Engineer: Which surface of the target, a DUF1178 family protein from Alphaproteobacteria, does this minibinder cover?

Analyst: It covers an exposed strand edge, the hydrophobic sheet face beside it, and nearby loops and a helix. The structures and outcomes here are all computed, and nothing is measured.

Engineer: The target sequence is: MGIGLNELVFASFKQTARHGGDQWWLYVSTCLACRQSWMVAQDERIYDNFYLRRLTASVVKEIEAFDLWPEEFLTYERVLALGKATGISWRFDDPQCPALVDTAEDLRRERPDITVEEIANLLAIPAHQAARLLV

The starting binder is: GPGDRATVLLEVRSEDAAGEIREEATEYILENGAQVRAFVEIVRDLLADPEVQTIIIQIQAENGDPNNPVLILLVRALQELLQ

The predicted pose of the binder on its target:
């Protein structure tokens, strides 16, 4: 079995740098054929979003040589903001599920002055539901 | 089985040689592995297009089911393409 859905090896891209943890992360993905690099932001805790941005060579050098990632991607709040909010309650059968609770806690820890309304917008849930996540 | 469908919202921002920005959004409904493969091939082609600047892929399983097999397959295939 090759990679993905069939044995055809795409051999298209190689991950050359990574930042983040198990639930959301950034990586640089570089095309082996044309050498174009892309920043990929991925969130799997509360959404299944991929955000891909074409990178210039100078930005890639800063990331790969110096671990200097663009600041607009360096927090979970910013990663969540890159994706589009989808639906309201249908993605969250339990309005108090651990993924929502843990995300709200991470956002508050990361930026202590984040408001209930800002959290609600990032999670695509009503403000009263977001407020209950923080108790 | 029932509820083995995922919707994908694909947004693409492109910039041509004259600097003109084009933004397009397309919805795909994926129900099986062949359709997942076809979608991943679309993404691969976009990554090779020098005018494409940003690609946003947002995946929603039918009924919000995180165990939806089409969702799992698509996420895995995209990761295998990009990593």
């Amino acid at each position: 079995m090759g990679i993905g859905l069939n044995e055809l090896v795409f051999a298209s891209f190689k991950q050359t740098a990574r930042h983040g943890g198990d639930q959301w992360w950034l990586y640089v993905s570089t095309c082996l054929a044309c050498r174009q690099s892309w920043m990929v932001a991925q969130d799997e805790r509360i959404y299944d979003n991929f955000y891909l941005r074409r990178l210039t060579a100078s930005v890639v050098k800063e990331i790969e040589a110096f671990d200097l990632w663009p600041e607009e991607f360096l927090t979970y709040e910013r990663v969540l903001a890159l994706g589009k909010a989808t639906g309201i309650s249908w993605r969250f059968d339990d309005p108090q599920c651990p993924a929502l609770v843990d995300t709200a806690e991470d956002l508050r820890r990361e930026r202590p002055d984040i408001t209930v309304e800002e959290i609600a917008n990032l999670l695509a849930i009503p403000a009263h539901q977001a407020a209950r996540l923080l108790v | 089985g029932p509820g083995d469908r995922a919707t994908v919202l694909l947004e693409v921002r492109s910039e041509d040689a004259a600097g003109e920005i084009r933004e397009e959004a397309t919805e795909y409904i994926l129900e099986n592995g062949a359709q997942v493969r076809a979608f991943v091939e679309i993404v691969r082609d976009l990554l090779a297009d020098p005018e494409v600047q940003t690609i946003i892929i947002q995946i929603q399983a039918e009924n919000g089911d995180p165990n939806n097999p089409v969702l799992i397959l698509l996420v895995r295939a995209l990761q295998e393409l990009l990593q």

How do they meet?

Analyst: The binder's third strand pairs with the target's strand at Phe50, Leu52 and Arg54, while its helices cover hydrophobic side chains. Each mutant is compared with the incumbent, the best design so far.

Engineer: Binder Ile59, on that third strand, grazes target Asp48, Asn49, Phe50 and Arg91. What does Ile59Ala do?

Analyst: It is predicted to be neutral. Alanine only brushes target Asp48, and binder Pro66 gains contact with target Trp90. The isoleucine's light contacts probably contribute little.

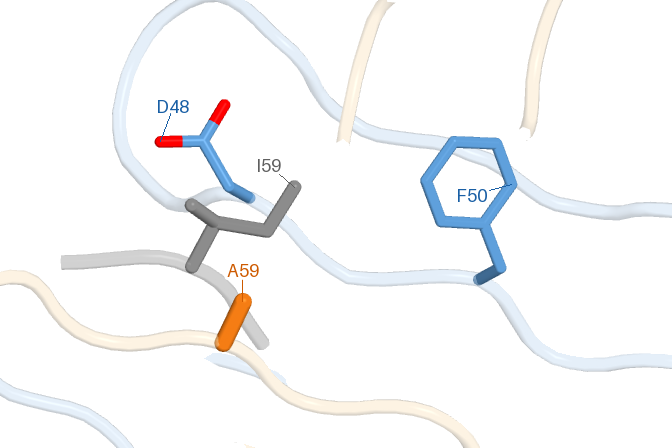
Ile59Ala is shown near target Asp48 and Phe50, with the old side chain gray, the new one orange and target residues blue. Each close-up shows one of several predicted models, with close polar atoms joined by dashes; the text goes by what most predictions agree on, which may be fewer bonds.

Engineer: Glu11, on the binder's first strand, has no lasting target contact. How about Glu11Arg?

Analyst: The mutant ranks about level. Arginine just reaches target Thr86, and the reversed charge apparently finds no partner.

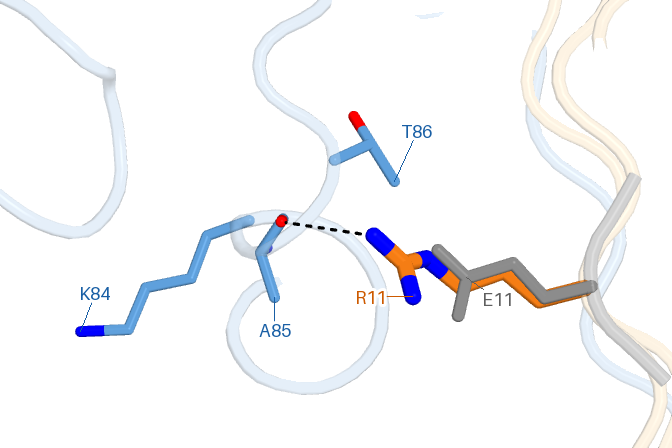
Glu11Arg is shown with target Lys84, Ala85 and Thr86.

Engineer: Leu47, in the binder's first helix, rests against target Phe13, Trp38 and Leu52. What happens with Leu47Lys?

Analyst: It ranks worse. Lysine reaches the same residues, but binder Arg37 and Leu73 lose target Leu5. Placing a charge against this greasy patch likely costs it favorable contact with water.

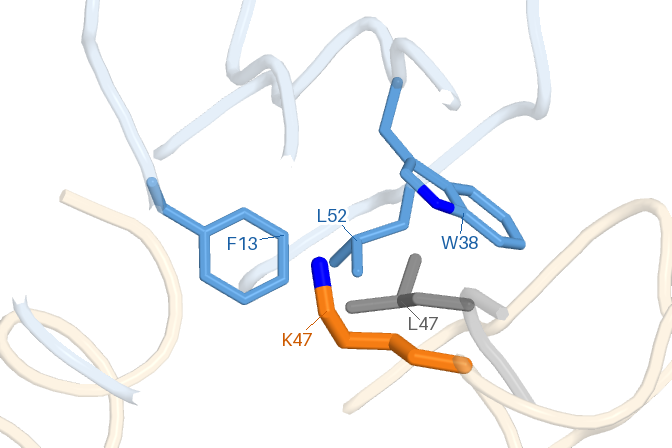
Leu47Lys is shown with target Phe13, Trp38 and Leu52.

Engineer: Binder Ile57 lies against target Phe50, and their backbones hydrogen-bond. And Ile57Pro?

Analyst: That is predicted to be severely deleterious, and the binder can no longer be placed reliably. Proline lacks an amide hydrogen and fits strands poorly, so it probably disrupts the pairing.

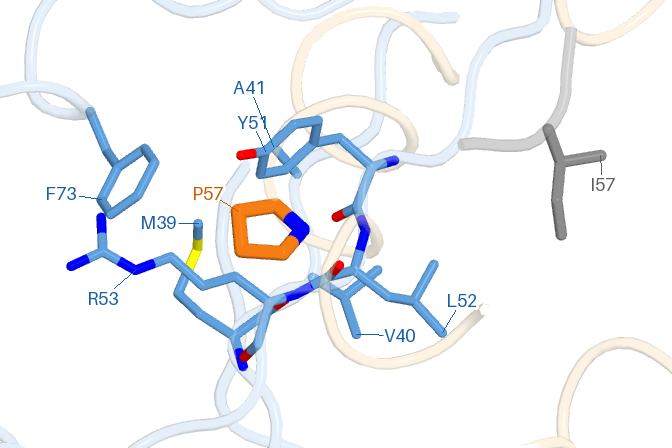
Ile57Pro is overlaid on the earlier design's pose, with target residues including Val40, Tyr51, Leu52 and Arg53.

Engineer: Pro69, in the binder's second helix, makes no persistent target contact. Does Pro69Glu matter?

Analyst: The ranking hardly moves. Glutamate also stays clear of the target, which likely explains the tolerance. Elsewhere, binder Arg37 gains target Leu8 and binder Leu73 loses target Leu5.

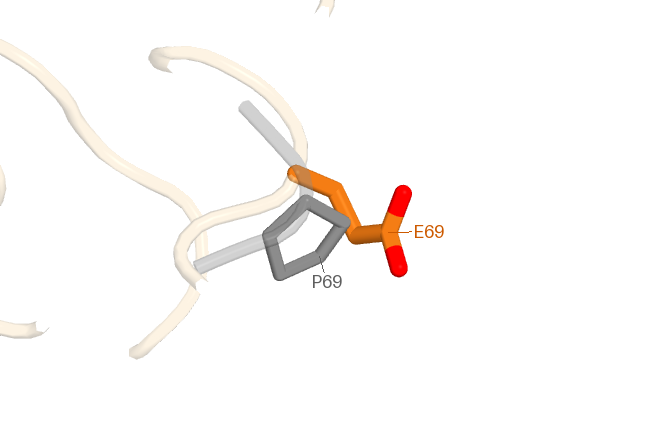
Pro69Glu is shown with no target residue close enough to draw.

Engineer: Back to binder Glu11, which has no firm contact. What about Glu11Phe?

Analyst: The prediction is neutral. The ring settles on target Thr86, and binder Thr54 gains a hydrogen bond to target Arg53. However, binder Arg37 loses target Leu5, and binder Gln83 loses its backbone bond to target Gln15. Gains and losses may cancel.

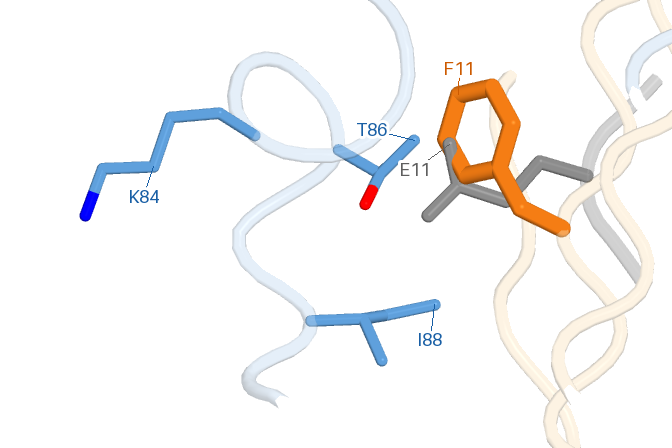
Glu11Phe is shown with target Lys84, Thr86 and Ile88.

Engineer: Gln58, on the binder's third strand, touches target Asn49 and Thr86. How does Gln58Trp fare?

Analyst: It ranks better and becomes the incumbent. Tryptophan keeps target Asn49 and reaches Gly83, Ala85, Trp90 and Ala124. Its broad ring plausibly fills space beside those small residues, burying surface that glutamine leaves open.

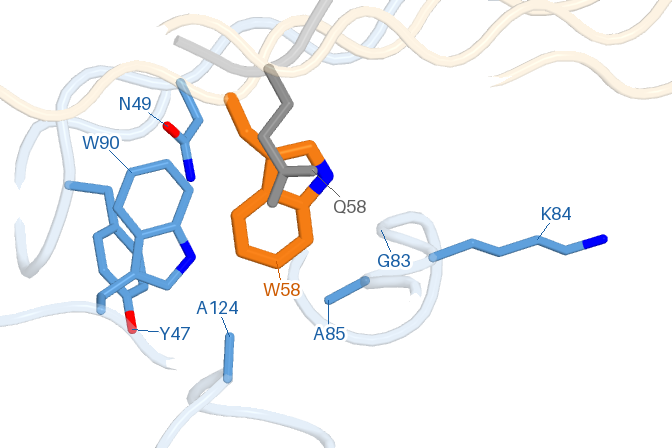
Gln58Trp is shown with target residues including Asn49, Gly83, Ala85, Trp90 and Ala124.

Engineer: In this incumbent, Glu80 on the second helix leans on target Phe10. What does Glu80Met give?

Analyst: The swap is predicted to be deleterious. Methionine still meets target Phe10. Binder Gln79 gains a hydrogen bond to target Glu44, while binder Gln60 loses one to target Arg91's backbone. That distant loss may matter, but the local contacts don't explain the result.

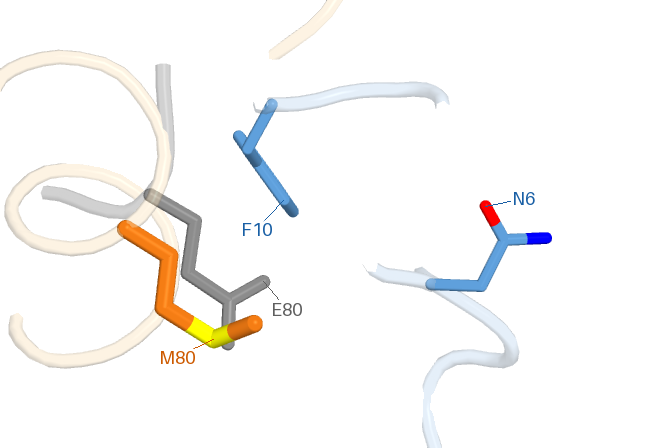
Glu80Met is shown with target Asn6 and Phe10.

Engineer: Leu78, in the same helix, sits against target Phe50. And Leu78Met?

Analyst: It ranks about the same. Methionine keeps that contact, so a similarly sized hydrophobic chain seems to serve equally well.

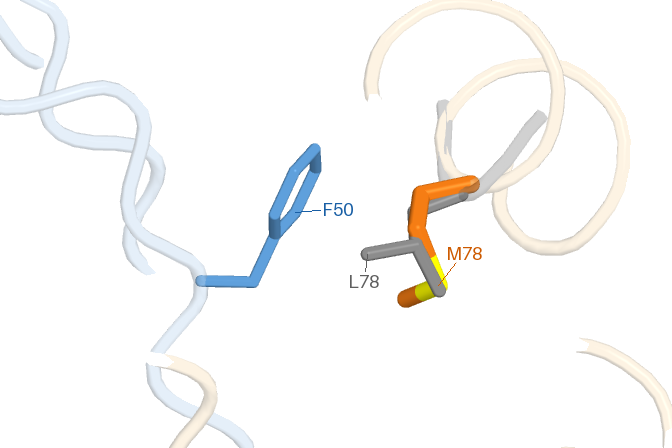
Leu78Met is shown with target Phe50.

Engineer: Nearby, binder Leu81 covers target Phe10 and Phe13. What follows from Leu81Gln?

Analyst: No clear change is predicted. Glutamine only skims target Phe13, which suggests this hydrophobic contact is dispensable.

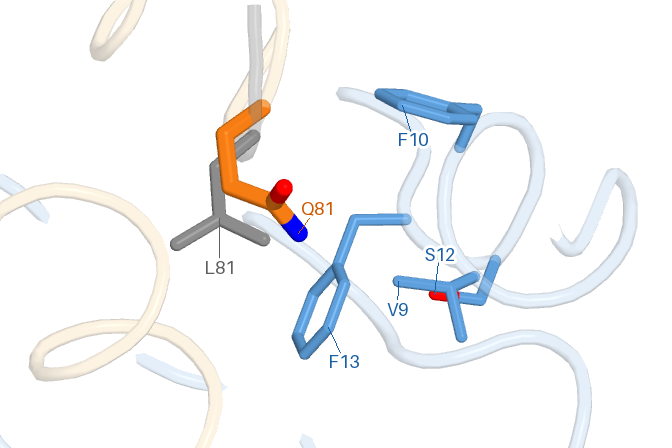
Leu81Gln is shown with target Val9, Phe10, Ser12 and Phe13.

Engineer: With Trp58 present, binder Glu11 grazes target Lys84, Ala85 and Thr86. What does Glu11Phe do here?

Analyst: Here it is predicted to be beneficial, and the incumbent now carries Phe11 and Trp58. The ring lies against target Ala85 and Thr86. Binder Trp58 gains a hydrogen bond to target Tyr51, and binder Gln60 gains target Tyr47 and Phe92. Since the same swap is neutral without Trp58, the rings probably cooperate in seating the binder against the target's helix.

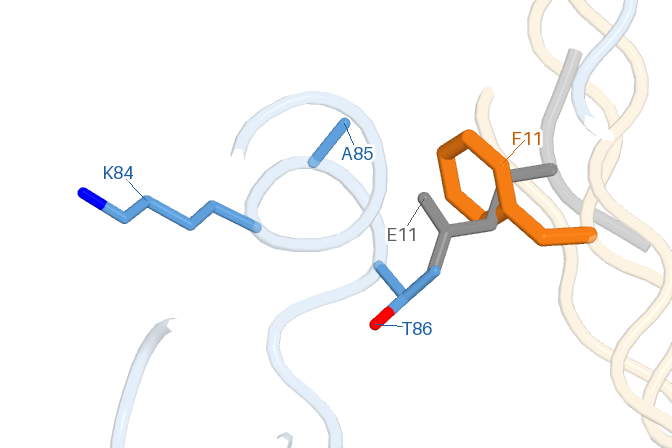
Glu11Phe is shown with target Lys84, Ala85 and Thr86.

Engineer: Arg37, in the binder's first helix, now contacts target Leu8. How about Arg37Leu?

Analyst: It ties with the incumbent. Leucine merely brushes target Leu5, so the contact with this loop appears to count for little.

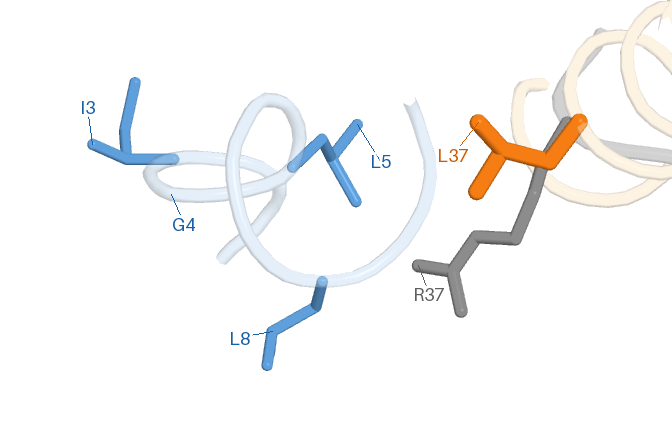
Arg37Leu is shown with target Ile3, Gly4, Leu5 and Leu8.

Engineer: Binder Ile55 nestles against target Trp38 and Leu52, pairing with the latter's backbone. What about Ile55Met?

Analyst: That is predicted to be neutral. The side-chain contacts fade, the backbone bond stays, and binder Gln60 gains a hydrogen bond to target Asp93's backbone. The pairing may matter more than this side chain.

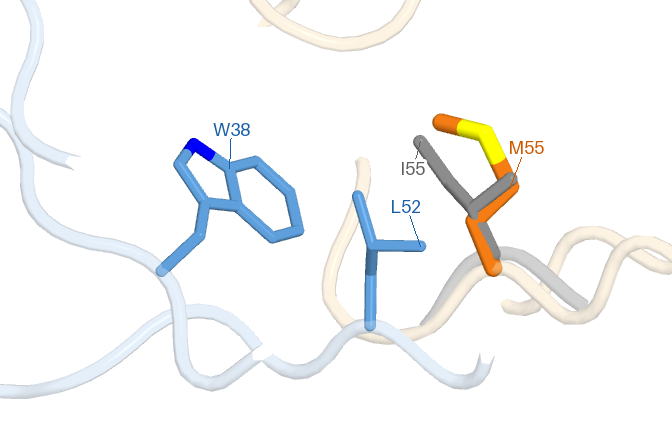
Ile55Met is shown with target Trp38 and Leu52.

Engineer: Gln60, on the binder's third strand, touches target Tyr47, Trp90 and Phe92 and hydrogen-bonds to the Arg91 backbone. And Gln60Phe?

Analyst: The mutant ranks worse. Phenylalanine meets target Tyr47 and Arg91 but cannot make that bond, and binder Trp58 loses its own to target Tyr51. Binder Ala25 and Trp58 gain target Ile88, and binder Thr54 gains target Arg53, apparently without compensating. Despite its aromatic surroundings, this position seems to need a polar tip.

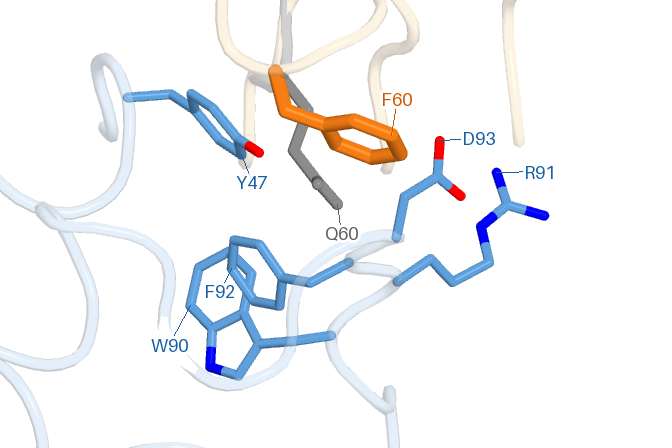
Gln60Phe is shown with target Tyr47, Trp90, Arg91, Phe92 and Asp93.

Engineer: Binder Phe11 rests on target Ala85 and Thr86. What happens with Phe11Leu?

Analyst: A deleterious effect is predicted. Leucine holds no stable target contact, so hydrophobicity alone seems insufficient without the ring's reach and flat face.

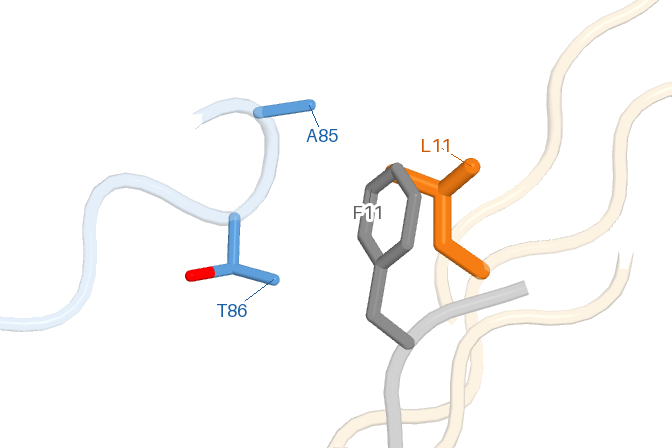
Phe11Leu is shown with target Ala85 and Thr86.

Engineer: Binder Leu47 currently touches target Phe13 and Trp38. How does Leu47Ala compare?

Analyst: It ranks about equal. Alanine keeps both contacts, and its backbone hydrogen-bonds to target Trp38. This suggests that lysine's earlier penalty comes from its charge or length, since leucine's bulk is optional here.

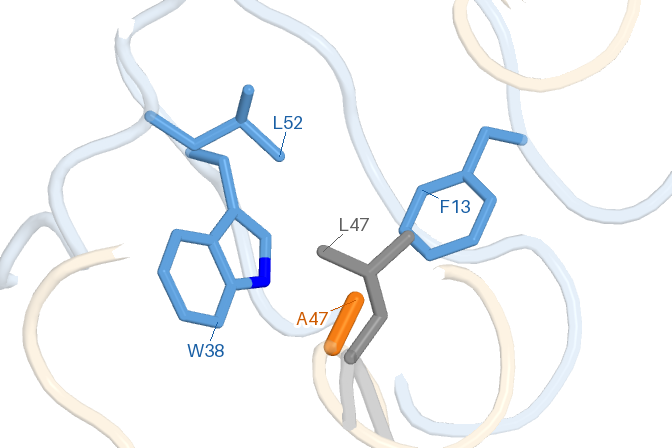
Leu47Ala is shown with target Phe13, Trp38 and Leu52.

Engineer: Thr54, on the binder's third strand, lightly touches target Trp38, Leu52 and Arg53. What does Thr54Glu bring?

Analyst: It comes out neutral. Glutamate forms a salt bridge with target Arg53, but binder Arg13 now sits near that same arginine. Repulsion between them may offset the attraction.

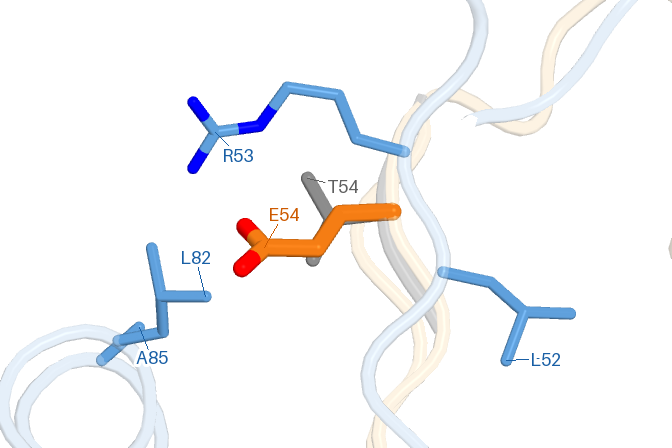
Thr54Glu is shown with target Leu52, Arg53, Leu82 and Ala85.

Engineer: Glu23, on the binder's second strand, just reaches target Ala85. And Glu23Asp?

Analyst: The ranking is essentially unchanged. Aspartate keeps the charge and the faint contact, so the shortening probably matters little. Binder Leu82 also picks up target Val40.

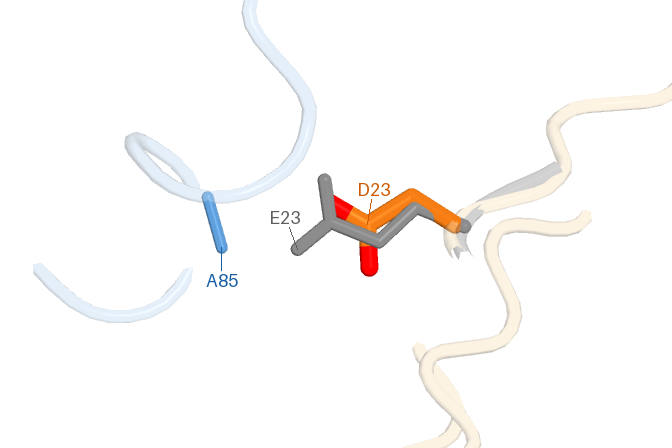
Glu23Asp is shown with target Ala85.

Engineer: Thr7, on the binder's first strand, lies against target Trp90. What about Thr7Val?

Analyst: It is predicted to be neutral. The similarly shaped valine keeps that contact, so the hydroxyl seems unnecessary. Binder Leu9 gains target Thr86, while binder Gln60 loses target Phe92.

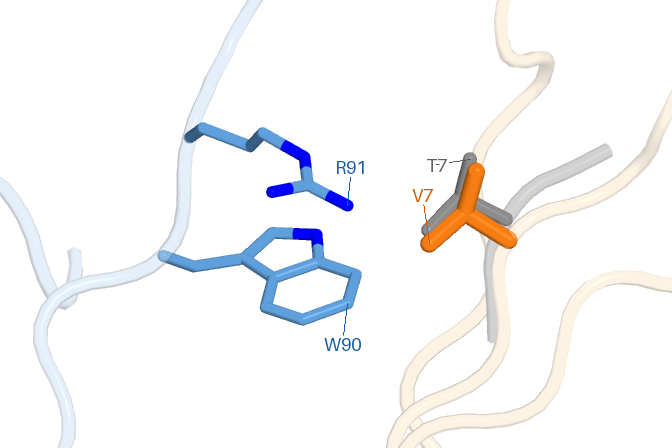
Thr7Val is shown with target Trp90 and Arg91.

Engineer: Which design is best overall?

Analyst: The one carrying just Gln58Trp and Glu11Phe. It ranks better than the start, and its interface is predicted with confidence.

Its sequence is: GPGDRATVLLFVRSEDAAGEIREEATEYILENGAQVRAFVEIVRDLLADPEVQTIIIWIQAENGDPNNPVLILLVRALQELLQ

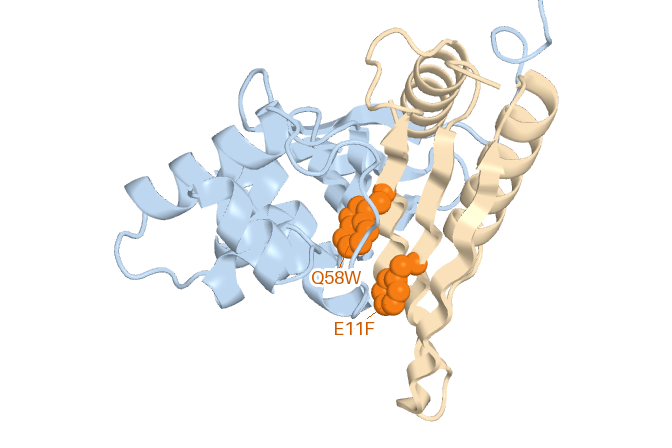
The final complex has the target pale blue, the binder pale orange and the changed side chains, Phe11 and Trp58, as orange spheres.

Engineer: So what does this target want from a binder?

Analyst: The predictions favor an intact strand, with binder Gln53, Ile55 and Ile57 pairing with target Arg54, Leu52 and Phe50. Beside it they favor large aromatics: binder Trp58 reaching target Gly83, Thr86 and Trp90, and, with that in place, Phe11 over target Ala85 and Thr86. Binder position 60 does better with glutamine, which can hydrogen-bond to the target's loop backbone.

On the sheet face, leucine or alanine suits binder position 47, and leucine or methionine suits 78. Binder Leu82 also covers target Tyr27, Phe50 and Leu52, though no swap tests it.

The predictions disfavor proline at binder position 57 most strongly, and also lysine at 47, phenylalanine at 60, leucine in place of Phe11 and, for unclear reasons, methionine at 80.